Reading a minibinder interface with ribosome hibernation promoting factor

A tyrosine on one of the target's helices sits among the binder's strands, with acidic side chains nearby and a stretch of loop offering its backbone for hydrogen bonds. This is our site on ribosome hibernation promoting factor from Spirochaetia, and our binder is a 90-residue minibinder. The structures and binding effects we discuss are all predicted by computation, and none is measured in a laboratory.

Here is the target: METSYHFQNIDSSDALKEYADKVVDKLSSHFSNLQNATVHFKVEKINQIAEITINGDSGQFVAEEKAETMYAALDLVEKKLEKQIKKHKEKNLGKNQRG

Here is the starting binder: MRIRRRLGAYDMLLVRVNGRTVLNISRGGRVYLSAPIARPEEVRPKSPEDLPVERAGLRVVLSSADSARRYRRDPAFRELVDEALRRAAQ

Predicted structure:
Amino acid sequence: METSYHFQNIDSSDALKEYADKVVDKLSSHFSNLQNATVHFKVEKINQIAEITINGDSGQFVAEEKAETMYAALDLVEKKLEKQIKKHKEKNLGKNQRG
Amino acid sequence: MRIRRRLGAYDMLLVRVNGRTVLNISRGGRVYLSAPIARPEEVRPKSPEDLPVERAGLRVVLSSADSARRYRRDPAFRELVDEALRRAAQ
């Protein structure tokens, strides 16, 4: 699985990449085949914004959150993506009409 | 904990969120450091270019060439990092 990182108005850092890797690893447990992920770190005035895009066998999931630190923003993104993925899996299981 | 200080046009924010202590240093709308402060065994440099800074039993790793250079050459940046470590230990 391949993760790409992009930094806008913030210096790249191994600490942020490592933390983002942990978030992606946790999210990957919801997929049979996670193809790739992209993490964007952006700064807007006083807000630090993190966005994660995950591409996998069930499609693409994207979430963006802002907080006072990138670590807090990443925590929020993780929760938001977990909700999206869980909702998508429950919806698809019902639509596939498999018993 | 939440500590904010300005020095040399840098804005330092030291916060504890979900049991993590994070140091954030910015200037002019750009973040030059965003890194955890923890015990040395919990935060390790990942490459030879990383600069570990230790004060009062805690460590932060400056993991970009720019952040390491600023620590070495910019007294205001250095003082904010050192103060953050001392404050996190209190």

That tyrosine is the target's Y71. The binder's fourth strand reaches it and also pairs with the target loop at N9, while the third strand meets the target's Y19, Q48, T69, Y71 and D75. Each trial makes one or more changes to the best binder so far, which we call the current lead, and is compared with it.

We begin with V31I. The binder's V31, in the fourth strand, shares a backbone hydrogen bond with the target's N9 and rests against its I10 and V43. The change is predicted to be harmful, and the variant cannot be placed reliably on the target. Isoleucine adds just one carbon, so space beside the paired backbones may be tight.

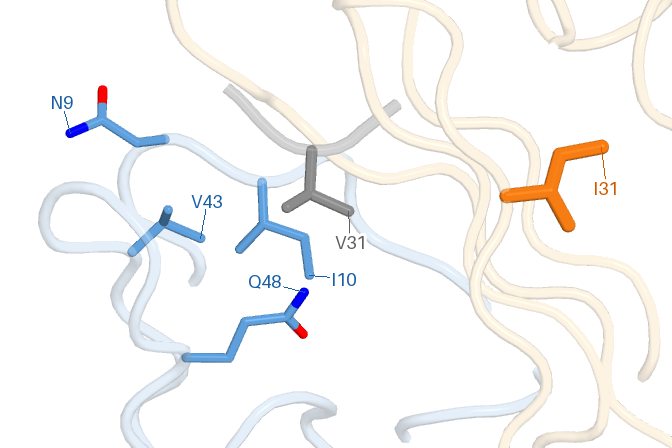
V31I is laid onto the earlier design's pose near target N9, I10 and V43, with the old side chain gray, the new one orange and the target's residues blue. In every panel, a dashed line is a polar contact in that particular model; some don't hold up in repeat predictions, and the text doesn't count them.

Next is R20N. In the third strand, R20 lies against the target's Y19, hydrogen bonds to it and forms a salt bridge with target D75. This variant scores below the current lead, and its position is uncertain. Asparagine is short and neutral, so it probably cannot replace either the reach or the charge of arginine.

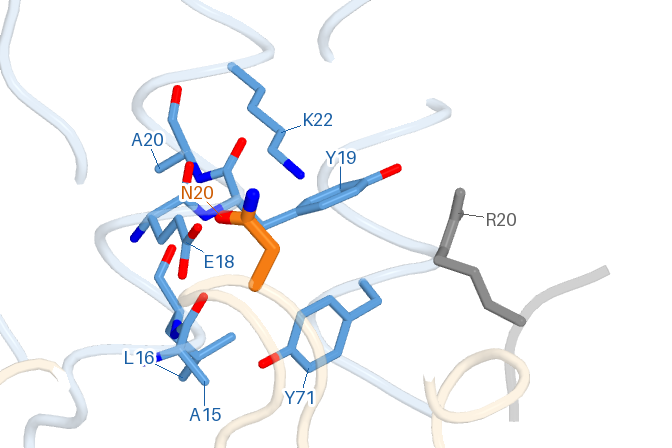
R20N is overlaid on the earlier pose, with target residues including Y19, K22 and Y71.

Now consider L7A+V31I+S34A. The binder's L7 has no lasting target contact, V31 sits against target N9, I10 and V43, and S34 has a backbone hydrogen bond to target Y71. The combination is computed to be unfavorable, with no dependable binding geometry. V31I, already costly alone, may be enough to explain this.

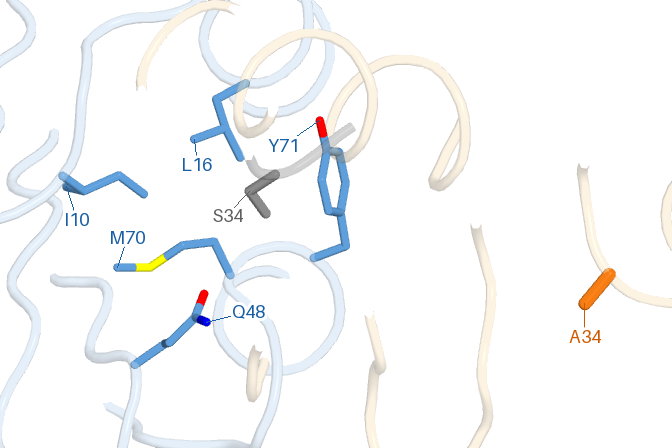
S34A is overlaid on the earlier pose near target L16, M70 and Y71.

With P36I we replace a fourth-strand proline that leans on the target's Y71. The change is predicted to be helpful, and this variant becomes the current lead. Isoleucine touches the same tyrosine. Its branched hydrocarbon may cover the ring better, and it generally suits a strand better than proline, which lacks a backbone amide hydrogen.

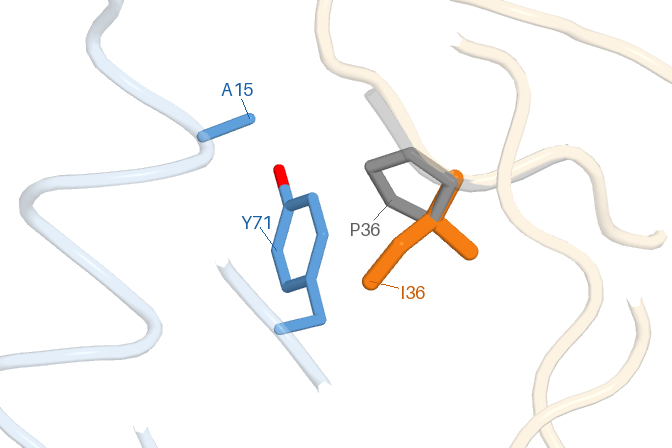
P36I is shown with target A15 and Y71.

The next trial is V22Y+S34E+S63L. V22 nestles against target T69 and Y71, S34 has its backbone bond to that tyrosine, and S63, in a loop, hydrogen bonds to the backbone of target D14. The result falls far below the current lead, and no trustworthy arrangement emerges. Crowding near Y71, an added charge or the lost serine hydroxyl at 63 could each contribute.

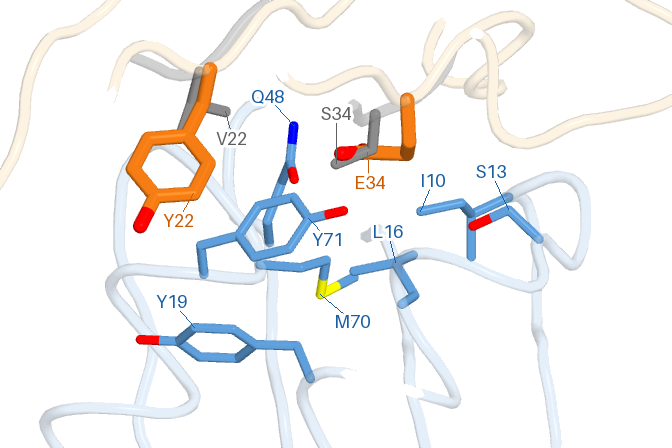
V22Y and S34E are overlaid on the earlier pose among target L16, Y19, Q48 and Y71.

In V17K+V31Q+S34L, the old V17 touches target A72, V31 pairs its backbone with target N9 and D11 while contacting I10 and V43 there, and S34 bonds to target Y71. The set is predicted to be very harmful, and its placement is unreliable. Putting polar groups where valines meet nonpolar surface is a plausible cost, though we cannot separate the three changes.

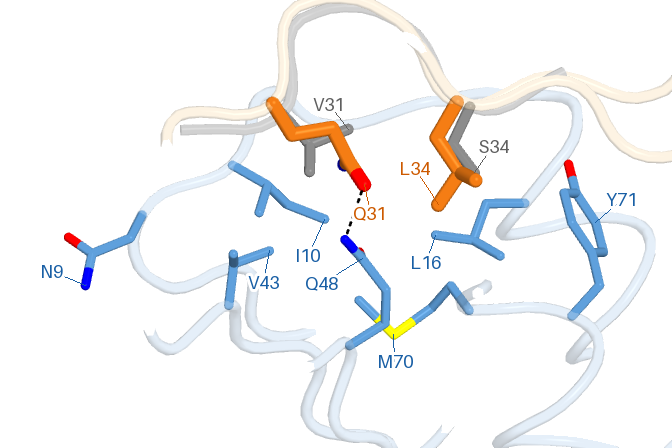
V31Q and S34L appear with target N9, I10, V43 and Y71.

R30I alters a fourth-strand arginine that lies along the target's N9 and makes a salt bridge with its D11. This is computed to be strongly unfavorable, leaving the binder without a well-defined position. Isoleucine is comfortable in strands, so the likelier problem is the loss of a long, positive side chain beside the aspartate.

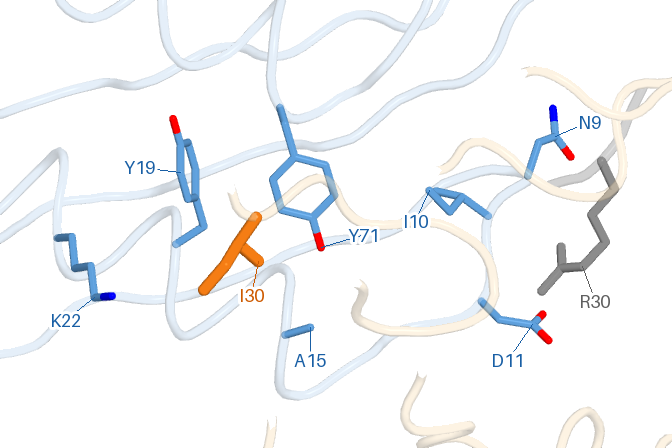
R30I is overlaid on the earlier pose beside target N9, I10 and D11.

R4H concerns another salt bridge, from the binder's first strand to the target's E68. The change is predicted to be harmless, scoring about level, and we keep the current lead. Histidine makes no persistent target contact. This bridge seems dispensable, perhaps because the binder's R2 also pairs with that glutamate.

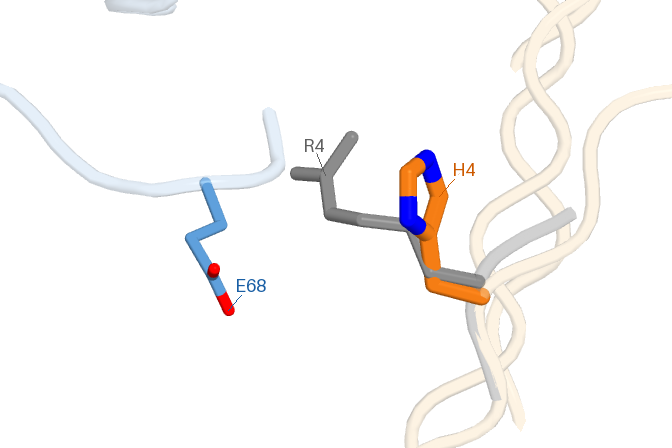
R4H is shown with target E68.

We stay in that region for R2E+R4K+R70Y. R2 and R4 both pair with target E68, while R70, in the first helix, only brushes target D11. The variant scores below the current lead, and its contacts cannot be read with confidence. A glutamate at position 2 might repel the target's E68, but that change is not tested alone.

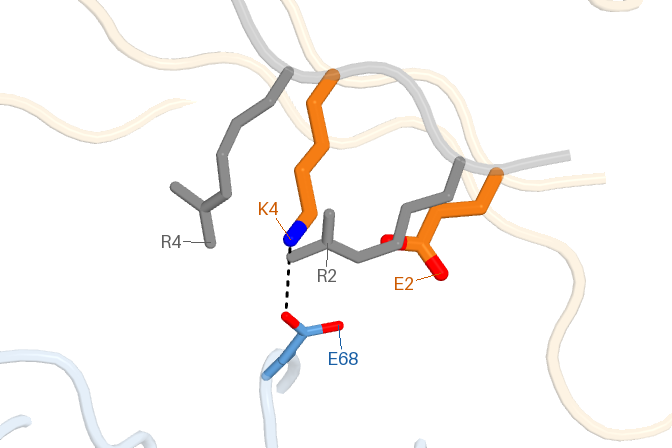
R2E and R4K are shown with target E68.

Then comes N18H+R30L+S63M. N18 hydrogen bonds to target D75, R30 engages target N9 and D11, and S63 bonds to the backbone of target D14. Together the changes are predicted to be very harmful, with no reliable placement. Losing the arginine fits what we see with R30I, although the other two changes may add to the cost.

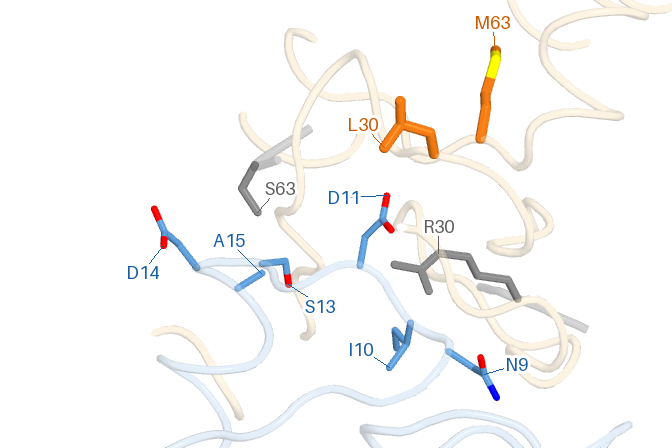
R30L and S63M are overlaid on the earlier pose near target N9, D11 and D14.

R70L replaces the helix arginine that grazes the target's D11. It scores far above the current lead and takes its place, so we now carry P36I+R70L. The leucine itself has no regular contact with the target. Elsewhere, however, the binder's A65 now rests on target D11 and shares a backbone hydrogen bond with target S12, and R30 gains contact with target I10. Leucine may settle the helix in a position that brings its beginning against the target loop.

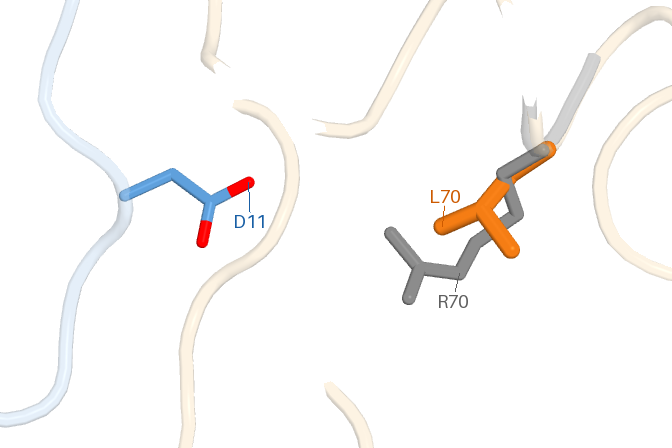
R70L is shown with target D11.

In the same helix, A68V enlarges a residue with no sustained target contact. The change is computed to be strongly unfavorable. Valine also stays clear of the target, but A65 loses its contacts with target D11 and S12, and R30 loses target I10. The binder's S64 now touches and hydrogen bonds to target D11, apparently without compensating. The extra bulk may shift the helix.

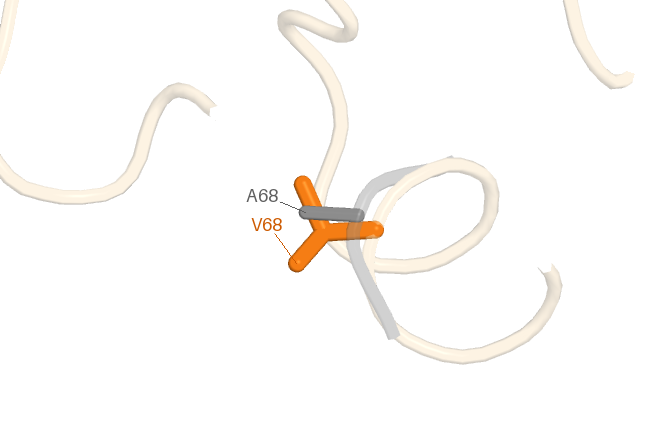
A68V is shown, with no target residue close enough to be drawn.

For R20E+V22Q+A65R, recall that R20 holds target Y19 and D75, V22 meets target T69 and Y71, and A65 meets target D11 and S12. The variant scores below the current lead. Q22 hydrogen bonds to target T69 and still touches Y71, and R65 keeps the alanine's contacts while adding a salt bridge to target D11. But E20 only skims target Y19 and Y71, and N18 loses its bond to target D75, although S34 gains contact with target L16. Reversing the charge near D75 may outweigh the gains.

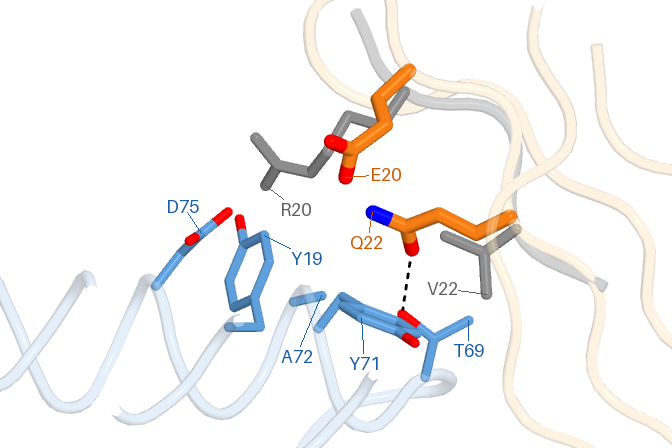
R20E and V22Q appear with target Y19, T69, Y71 and D75.

Take R2A+V22L+Y32M. R2 bridges to target E68, V22 sits against target T69 and Y71, and Y32 has only a glancing contact with target D11. These changes are predicted to be very harmful, and the complex is poorly defined. Leucine may fit badly in the valine's space, but the lost bridge or an effect on the binder's fold could matter as much.

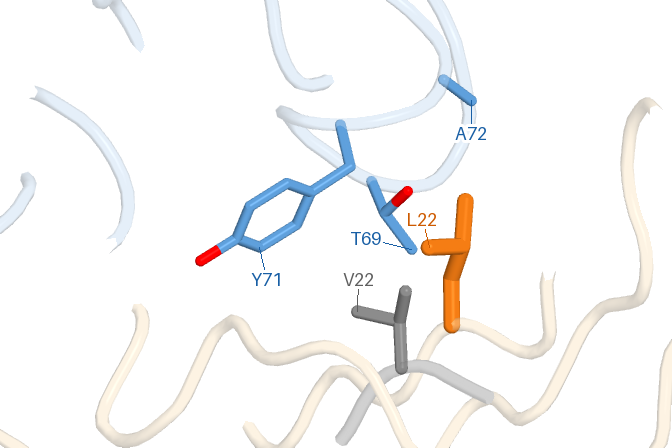
V22L is shown with target T69, Y71 and A72.

A65G removes the methyl group from the alanine that rests on target D11 and pairs its backbone with target S12. It scores far below the current lead. Glycine hardly reaches either residue, while R30 loses contact with target I10 and D66 stops resting on target D11. A more flexible backbone and the missing methyl probably loosen this end of the helix.

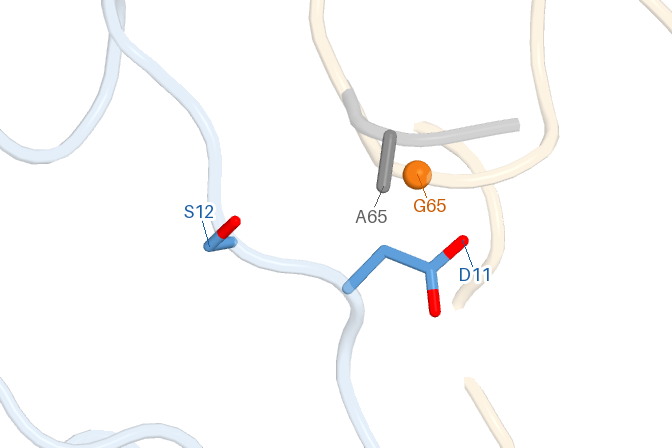
A65G is shown with target D11 and S12.

R20Y puts an aromatic ring in place of the arginine that engages target Y19 and D75. The change is computed to be unfavorable. The tyrosine still lies against target Y19, and V17 gains contact with target A72, but the arginine's hydrogen bond and salt bridge are gone. In this setting, ring contact seems not to repay those losses.

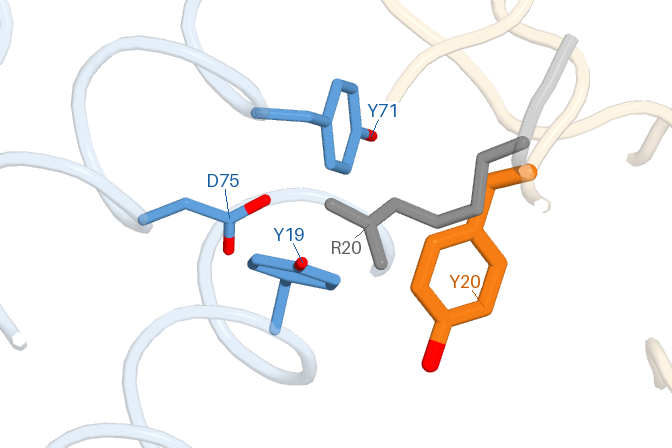
R20Y appears with target Y19, Y71 and D75.

D66L replaces a helix aspartate that touches the target's D11 and has a backbone hydrogen bond to it, despite their like charges. It is predicted to be very harmful. Leucine makes only faint contact with that residue, and A65 loses its hold on target D11 and S12. Aspartate often stabilizes the first turn of a helix, and such a role may outweigh the repulsion here.

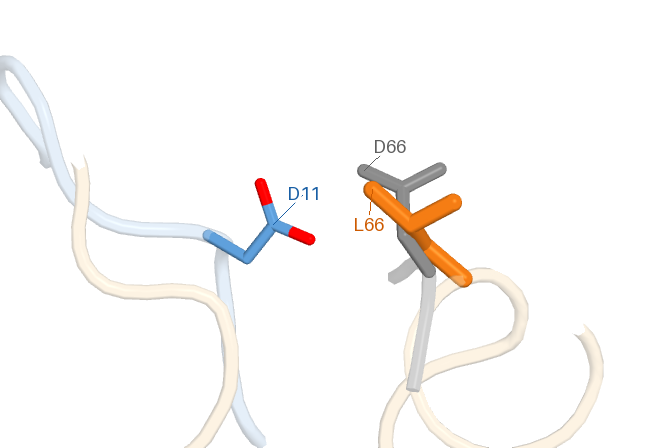
D66L is shown with target D11.

In V15L+R20W+I36A, V15 lightly touches target E68 and T69, R20 engages target Y19 and D75, and I36 covers target Y71. The variant scores far below the current lead, with no convincing placement. Trimming I36 could give up useful contact with the tyrosine, and the two larger side chains could crowd their neighbors.

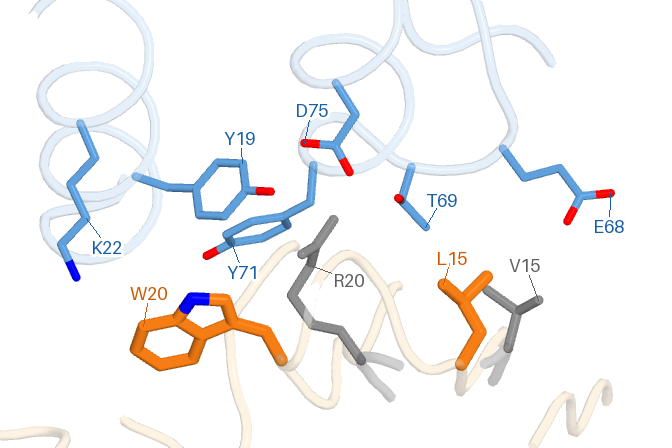
R20W and V15L appear with target Y19, E68, T69 and D75.

Now we take R20Y+V43A+A68V. R20 again starts with its contacts to target Y19 and D75, while the binder's own V43, in a loop, and its A68 have no stable target contact. The combination is predicted to be helpful and becomes the current lead. Y20 lies against target Y19 and hydrogen bonds to target K22. N18 switches its bond from target D75 to Y19, and V17 gains target Y71 and A72, while R30 loses target I10 and A65 no longer rests on target D11.

R20Y and A68V each score below that same earlier lead when made alone, so context matters. V43A may let the binder accommodate them, but it is never tested alone, and the contacts do not fully explain the reversal.

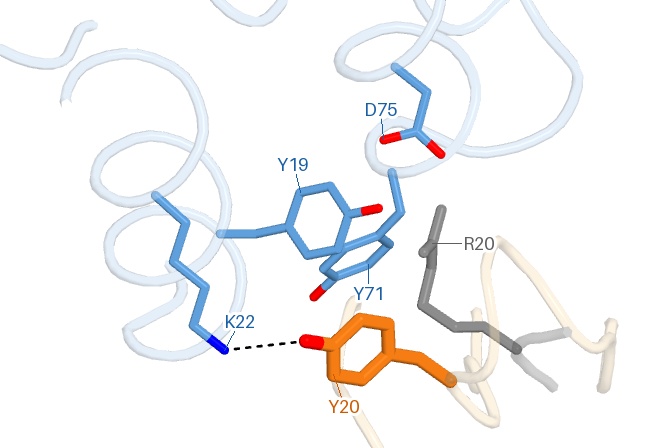
R20Y appears with target Y19, K22, Y71 and D75.

That variant is the best overall. It carries R20Y+P36I+V43A+A68V+R70L, scores far above the start and has a confidently predicted interface.

Here is its sequence: MRIRRRLGAYDMLLVRVNGYTVLNISRGGRVYLSAIIARPEEARPKSPEDLPVERAGLRVVLSSADSVRLYRRDPAFRELVDEALRRAAQ

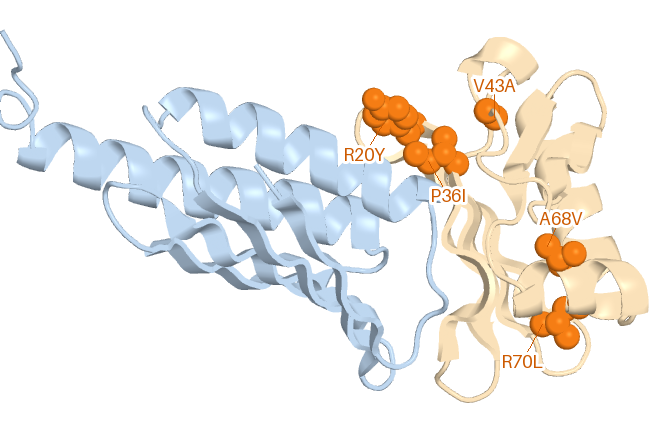
The whole final complex shows the target in pale blue and the binder in pale orange, with side chains that differ from the start as orange spheres.

So what does this target want? Along its loop from N9 to D11, the predictions favor a binder strand that pairs backbone to backbone, with arginine at 30 for the target's D11 and a compact valine at 31 against its I10 and V43. Isoleucine is disfavored at both positions. Around the target's Y71 they favor modest, branched nonpolar side chains: isoleucine at 36 and, less certainly, valines at 17 and 22, which change only in combinations.

Facing the target's Y19, they favor a side chain at binder position 20 that both covers the ring and makes a polar contact. Arginine does so, as does tyrosine in the final combination, whereas asparagine fares poorly. Near the target's E68, the best design keeps the salt bridge from R2, and the one from R4 appears optional.

Finally, the predictions favor leucine at 70, alanine at 65 and aspartate at 66 in the binder's first helix, probably for how they position it beside the target loop. They argue against glycine at 65, and against swapping D66 for leucine simply because it sits near a like charge.